Mutating a minibinder against PdxT

The starting design is a 94-residue helical minibinder that lies against bacterial PdxT, a subunit of pyridoxal 5'-phosphate synthase, mainly through its second and third helices. All structures and effects on binding described here are computed predictions, not laboratory measurements.

Target sequence: MARNEQARHAGESGSGFTVGVLALQGGFERHRGCLERLGVRVRLVRTPADLQAIDALVIPGGESTAMLTLAGDRGLDALRRFVRERPTFGTCAGAILLARAVDDPPQPAVGALDISIRRNAYGRQPQSSIRLGMLGDSPLEMVFIRAPRIERVGPGVEVLAREGGDPVLVRQGHVMAATFHPELGDDTRVHQIFLETARNPFIDRLSARQA

Starting design: MSEEEKREANKAMARLLAAVYNYHGVYVAYKNGNRDDEKFKKANRAFDKGIDLLIAFMTIEEAKEFAERFGELPPDASAEEIARFIIEFMREIM

In silico complex, binder last:
Amino acid sequence: MARNEQARHAGESGSGFTVGVLALQGGFERHRGCLERLGVRVRLVRTPADLQAIDALVIPGGESTAMLTLAGDRGLDALRRFVRERPTFGTCAGAILLARAVDDPPQPAVGALDISIRRNAYGRQPQSSIRLGMLGDSPLEMVFIRAPRIERVGPGVEVLAREGGDPVLVRQGHVMAATFHPELGDDTRVHQIFLETARNPFIDRLSARQA
Amino acid sequence: MSEEEKREANKAMARLLAAVYNYHGVYVAYKNGNRDDEKFKKANRAFDKGIDLLIAFMTIEEAKEFAERFGELPPDASAEEIARFIIEFMREIM
Repeated sequence: MARNEQARHAGESGSGFTVGVLALQGGFERHRGCLERLGVRVRLVRTPADLQAIDALVIPGGESTAMLTLAGDRGLDALRRFVRERPTFGTCAGAILLARAVDDPPQPAVGALDISIRRNAYGRQPQSSIRLGMLGDSPLEMVFIRAPRIERVGPGVEVLAREGGDPVLVRQGHVMAATFHPELGDDTRVHQIFLETARNPFIDRLSARQA
Repeated sequence: MSEEEKREANKAMARLLAAVYNYHGVYVAYKNGNRDDEKFKKANRAFDKGIDLLIAFMTIEEAKEFAERFGELPPDASAEEIARFIIEFMREIM
């Protein structure tokens, strides 16, 4: 009895779970809002040093390339180390950053997800629309704005959502990527799935084994 | 929208418009055999960044409407047609 009460109280005195949101440019506020509605502590990540204060990372569209531009190879290396060990969720351009293969044109990336992804680089017409896709067996409204397209999914990659036959939300271990904007709406299910992925004790054991 | 917010939104719009015109020039050069992968990557990133910064000044409903109407532009829309859409859309919401 006393041991169980101390274990419960020890958890209350420890550090909380903190999700970082990459925040170099300004496209991060809605991701923060979604996460805060789900009751997690959020920190904005602006430097590689900020990665030390977080347990999981969200990479909004547009923010990933600012990190590469401003921090250079050091910034990319810091992200690679973080993503190897800690849960990470990238949207749009953040999904491109996490992909193993990037087409049109090829670019450096973290490479943590066994996917190939194409930025629609040859057209001025963007992949933009609001479409109803499927999250598992449940419908989900998906907002696409100049969206990249996942063209190949490796055998170790789990497809969590599809639209029109295309994989649009994928997961491999503790790494998730979406080609749409899940933060544009009231539906927090995609961020919920990320938090469940990030807090899974089995995922923590896998991450430690792979370090 | 406050006067300060309107000023910042107009700065974001100007940045996006510049990115749209630069993307057009770089895209055309690239398709015509004047390949410069670094310029093309930079132009694409600037376009994406400009969109993300501008969306930050929209409500969720406005951003959804933007996504729909932006996607309705012709596949071969000119930089001017894209720029006109952006200017008109922002005038409607500001």

On binder helix 2, D48 forms salt bridges with target R119 and R146, and D52 hydrogen-bonds to the backbone of target G62. Helix 3 covers target I130, V143, I145 and L184, while helix 1 reaches target Y122.

Round 1 mutates N to E at binder position 44, in helix 2, where the asparagine touches target R119 and A121 and hydrogen-bonds to R146. Incorporating this mutation is predicted to boost affinity. E44 keeps the first two contacts but loses the hydrogen bond; a negative charge probably suits the nearby target arginines. This variant becomes the parent sequence, on which further mutations are made.

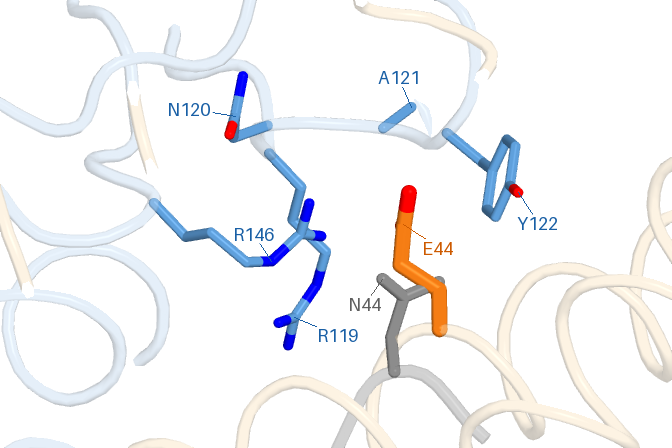
N to E at position 44 near target R119, A121 and R146, with the old side chain gray, the new one orange and target residues blue. The close-ups each come from a single predicted structure, whose polar contacts are dashed; the text counts only contacts that most of the models share.

Round 2 considers K to W at position 41, a helix 2 lysine that only grazes target D104 and Q107. Relative to the parent sequence, predicted affinity is raised. W41 rests against target P105, Q107 and P108, likely because a broad aromatic ring fits well against prolines. The mutation is kept.

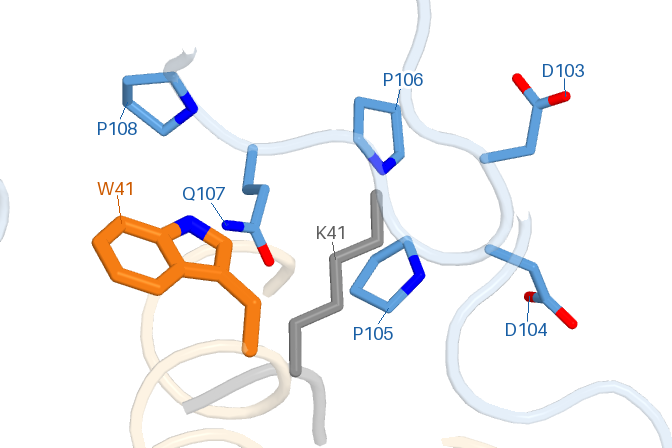
K to W at position 41, with the target loop from D103 to P108.

Round 3 changes K to L at position 64, in helix 3. The lysine lies against target I130 and V143 and forms a salt bridge with E141. Introduced into the parent sequence, the mutation produces a large loss in modelled binding and is dropped. L64 keeps the nonpolar contacts but cannot pair with target E141, and binder D48 loses its bridge to target R119. This position may need a polar group.

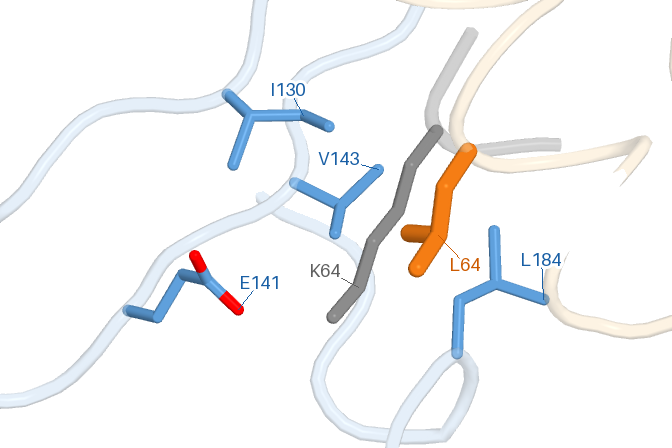
K to L at position 64, with target I130, E141 and V143.

Round 4 combines two helix 2 mutations, R to S at position 45 and L to D at position 53. The arginine touches target T65 and L68, and the leucine target Q25 and G26. Predicted binding after these changes is stronger. S45 hydrogen-bonds to target S64 and R119, and D53 to the backbone of target G26. The new bonds may help, as may removing a positive charge near target R119, but neither mutation can be credited alone. Both join the parent sequence.

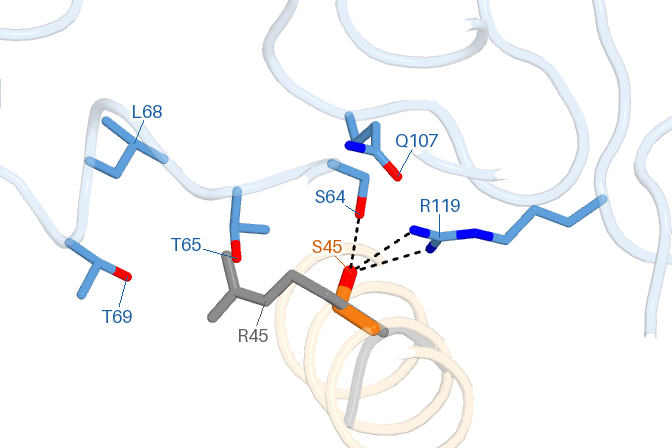
R to S at position 45, with target S64, T65, L68 and R119.

Round 5 tries E to Y at position 44, where the glutamate now forms a salt bridge with target R119. Incorporating tyrosine is expected to reduce affinity. Y44 touches target R119 and bonds to the backbone of N120, but binder S45 and D48 also lose their links to that arginine. A bulky neutral ring seems to disrupt this polar cluster, and E44 stays.

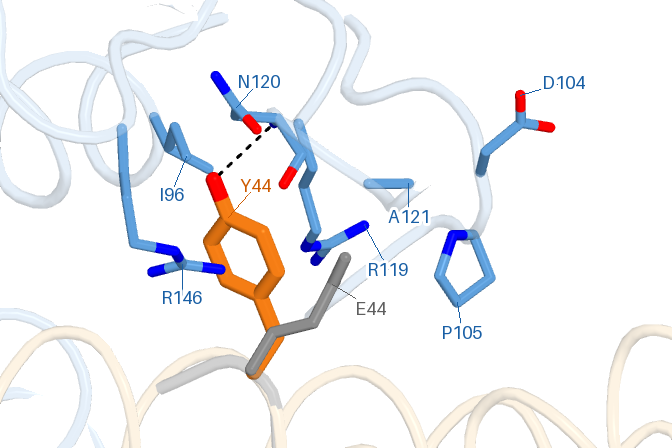
E to Y at position 44, with target R119, N120 and R146.

Round 6 considers K to Q at position 49, where helix 2 meets target Q25. Computed affinity is neither clearly raised nor lowered. Q49 still touches target Q25 and adds G62, suggesting that the lysine's charge matters little. The parent sequence is unchanged.

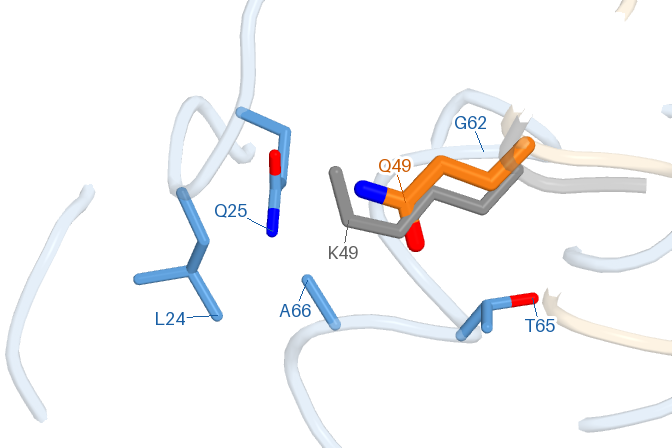
K to Q at position 49, with target Q25 and G62.

Round 7 makes K to H at position 64, replacing the lysine that spans target I130, V143 and E141. The mutation produces essentially no net change in predicted binding and is not adopted. H64 keeps the nonpolar contacts and trades the salt bridge for a hydrogen bond to the backbone of target L184. Together with the leucine result, this suggests that the bridge is dispensable if another polar contact replaces it.

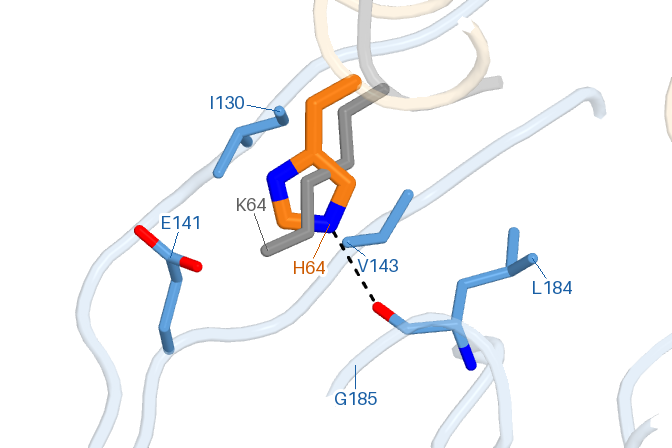
K to H at position 64, with target I130, E141, V143 and L184.

Round 8 pairs I to V at position 51 with A to K at position 56, both in helix 2. The isoleucine brushes target I145 and R146, and the alanine sits against target G26. Modelled binding afterward is weaker, and neither is kept. V51 only skims target I145, K56 just reaches target R30, and binder D53 loses its bond to target G26. Lysine may fit poorly beside that loop, though the two effects cannot be separated.

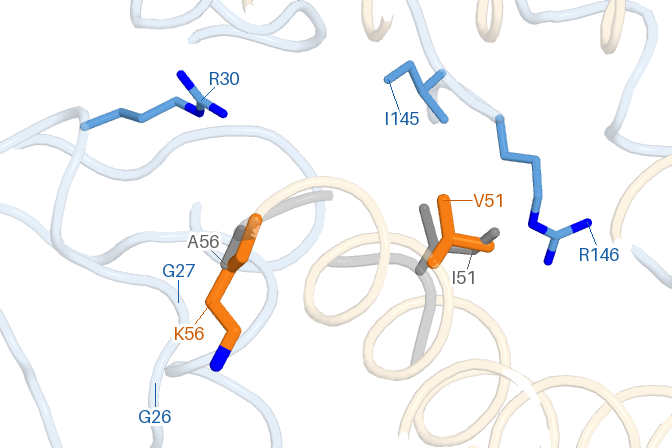
I to V at position 51 and A to K at position 56, with target G26, R30 and I145.

Round 9 changes I to L at position 55, a helix 2 residue that touches target I145 and bonds through its backbone to target R30. Incorporating leucine is not predicted to alter affinity appreciably. Both contacts persist, as is reasonable for a nonpolar side chain of the same size. I55 stays.

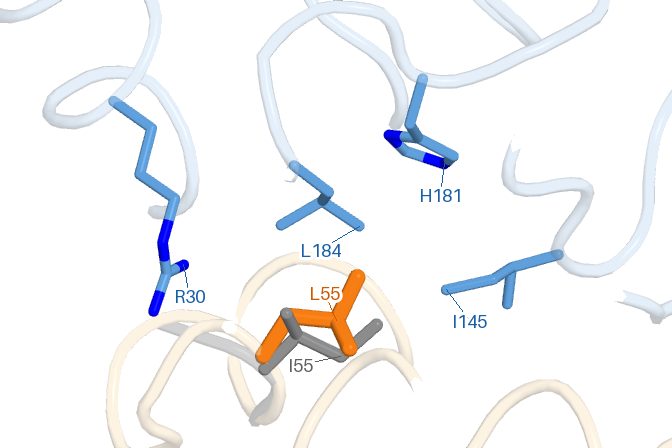
I to L at position 55, with target R30 and I145.

Round 10 considers I to Y at position 51, in light contact with target I145 and R146. Relative to the parent sequence, predicted affinity is sharply lowered. Y51 makes fuller contact with target I145, but binder S45 and D48 lose their links to target R119. The ring is probably too large to fit without shifting helix 2, and it is discarded.

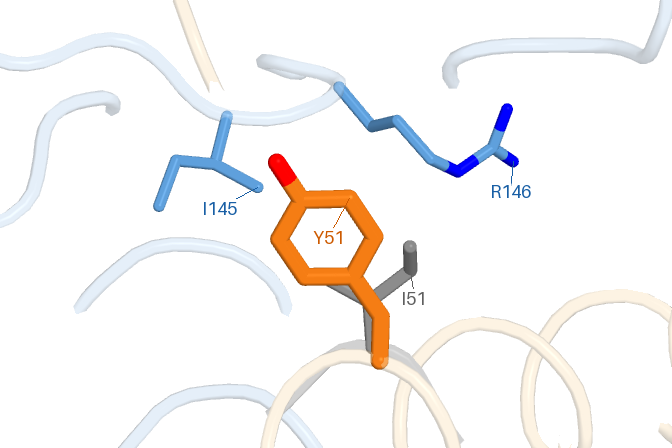
I to Y at position 51, with target I145 and R146.

Round 11 mutates F to V at position 40, where helix 2 leans on target P105. In the parent sequence, this produces little net change in computed binding and is not carried forward. V40 still reaches that proline, so the full ring appears unnecessary.

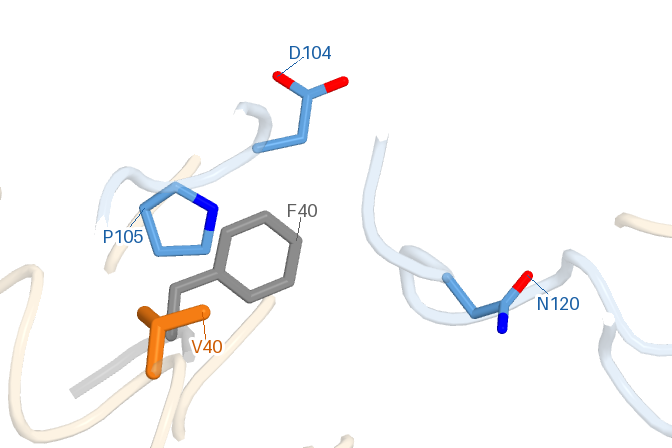
F to V at position 40, with target D104, P105 and N120.

Round 12 tries G to E at position 71, a helix 3 glycine at the edge of target Q125, P126 and S128. Predicted binding after the mutation is weaker, so G71 stays. E71 hydrogen-bonds to target Q125 and the backbone of Q127 and S128, yet binder D48 loses its bridge to target R119 and binder A67 leaves target I145. Making room for the side chain may cost more than its bonds return.

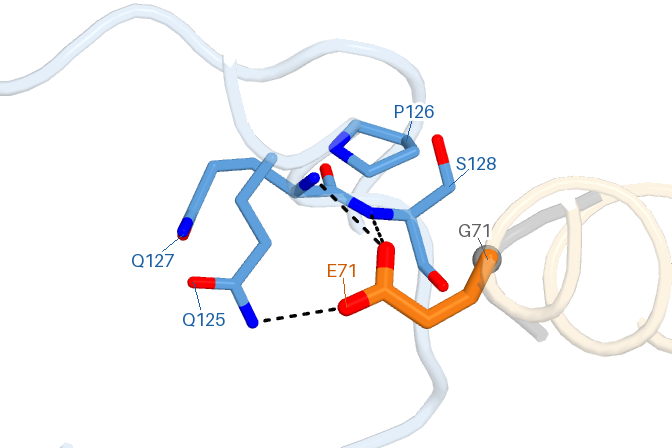
G to E at position 71, with target Q125 through S128.

Round 13 makes G to V at position 71, beside the same stretch of the target. Incorporating valine is predicted to reduce affinity, and it is set aside. V71 contacts target P126 and S128, while the bridge from binder D48 to target R119 again disappears. With both charged and nonpolar replacements losing ground, limited space is the likely cause.

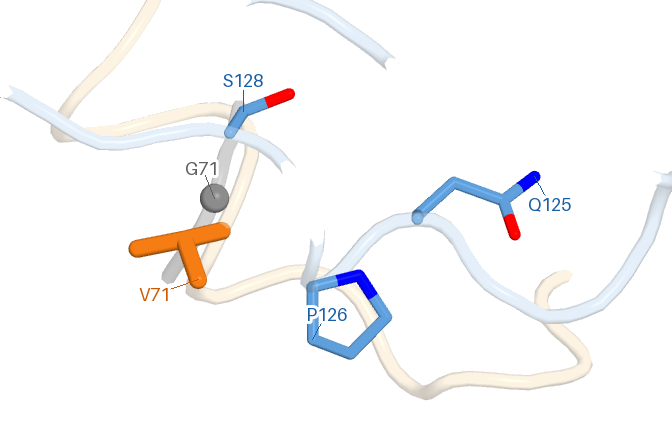
G to V at position 71, with target Q125, P126 and S128.

Round 14 considers F to Y at position 47, a helix 2 ring lying against target R146. Modelled affinity is about level with that of the parent sequence, which keeps F47. Y47 makes the same contact, and its hydroxyl finds no apparent partner on the target.

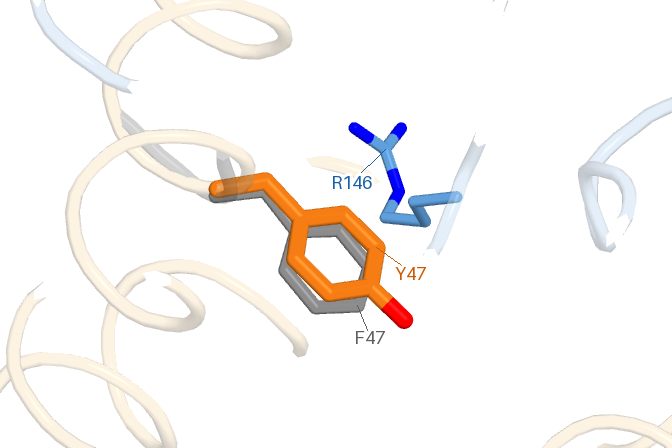
F to Y at position 47, with target R146.

Round 15 changes E to W at position 44, the glutamate paired with target R119. Introduced into the parent sequence, it produces a loss in predicted binding and is dropped. W44 touches target I96, R119 and R146, but the polar links from binder positions 44, 45 and 48 to target R119 are gone. As with tyrosine, added surface seems a poor substitute for charge.

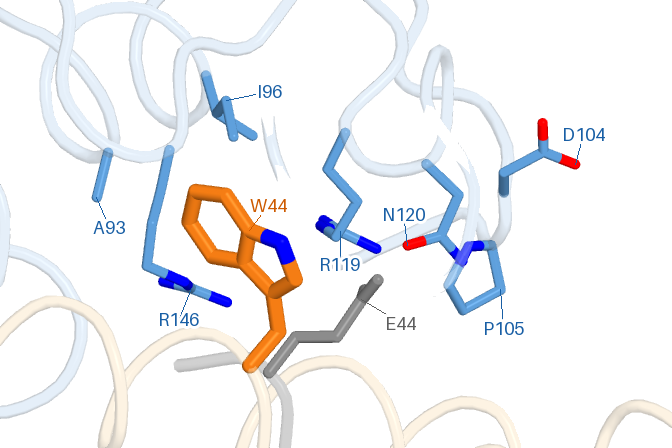
E to W at position 44, with target I96, R119 and R146.

Round 16 combines D to E at position 37 with W to K at position 41, both in helix 2. The aspartate touches target P105 and P106, and the tryptophan now lies against target T65, Q107 and P108. Computed binding after the pair is weaker, and neither is retained. E37 keeps only target P105, K41 contacts target P105, P106, Q107 and R119, and binder S45 and D48 lose their links to that arginine. Given round 2, losing the tryptophan is a plausible cause, though E37 may contribute.

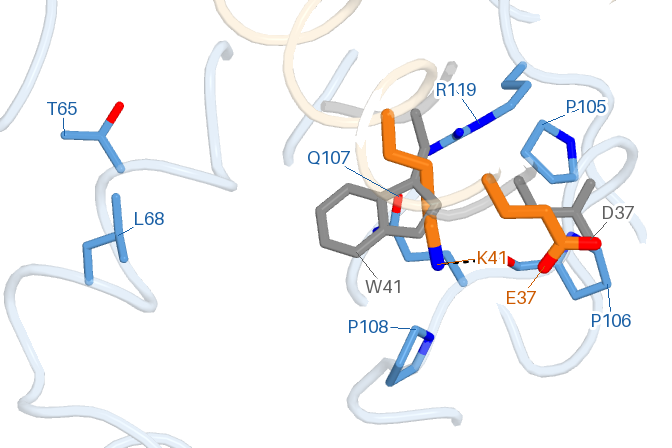
D to E at position 37 and W to K at position 41, with target T65, P105 through P108 and R119.

Round 17 mutates Y to H at position 23, a helix 1 tyrosine hydrogen-bonded to target N120. Incorporating histidine is expected to leave affinity about the same, and Y23 stays. H23 loses that bond and only grazes target R146, while binder E44 switches its salt bridge from target R119 to R146. These changes may offset one another.

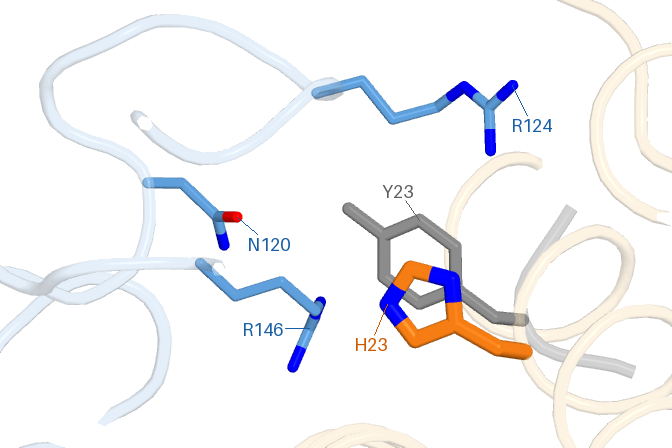
Y to H at position 23, with target N120, R124 and R146.

The best design overall is the parent sequence from round 4, carrying W41, E44, S45 and D53. It is predicted to bind far better than the start, and its interface is modelled with confidence.

Final design: MSEEEKREANKAMARLLAAVYNYHGVYVAYKNGNRDDEKFWKAESAFDKGIDDLIAFMTIEEAKEFAERFGELPPDASAEEIARFIIEFMREIM

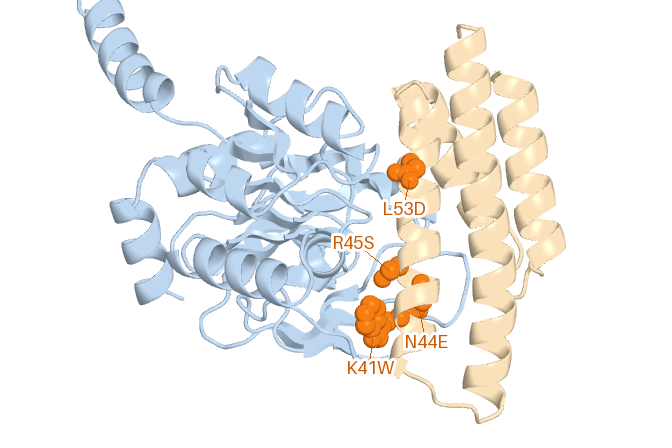
The whole final complex, with the target pale blue, the binder pale orange and side chains that differ from the start as orange spheres.

Against PdxT, the predictions favor an acidic face on binder helix 2, with E44 and D48 meeting target R119 and D48 also pairing with target R146. The bridge from D48 to target R119 is missing in nearly every variant predicted to bind more weakly. Binder D52 and D53 bond to the backbone of target glycines, and a small polar S45 is favored together with D53. A large aromatic at binder position 41 suits the target's proline-rich loop, while position 64 appears to need a side chain that covers target I130 and V143 and also makes a polar contact.

Binder positions 23, 40, 47, 49 and 55 tolerate the substitutions tried, without predicted gain. The predictions disfavor aromatics at 44, tyrosine at 51, leucine at 64, valine at 51 combined with lysine at 56, and glutamate or valine in place of G71. New local contacts do not appear to pay when they unsettle the network around target R119.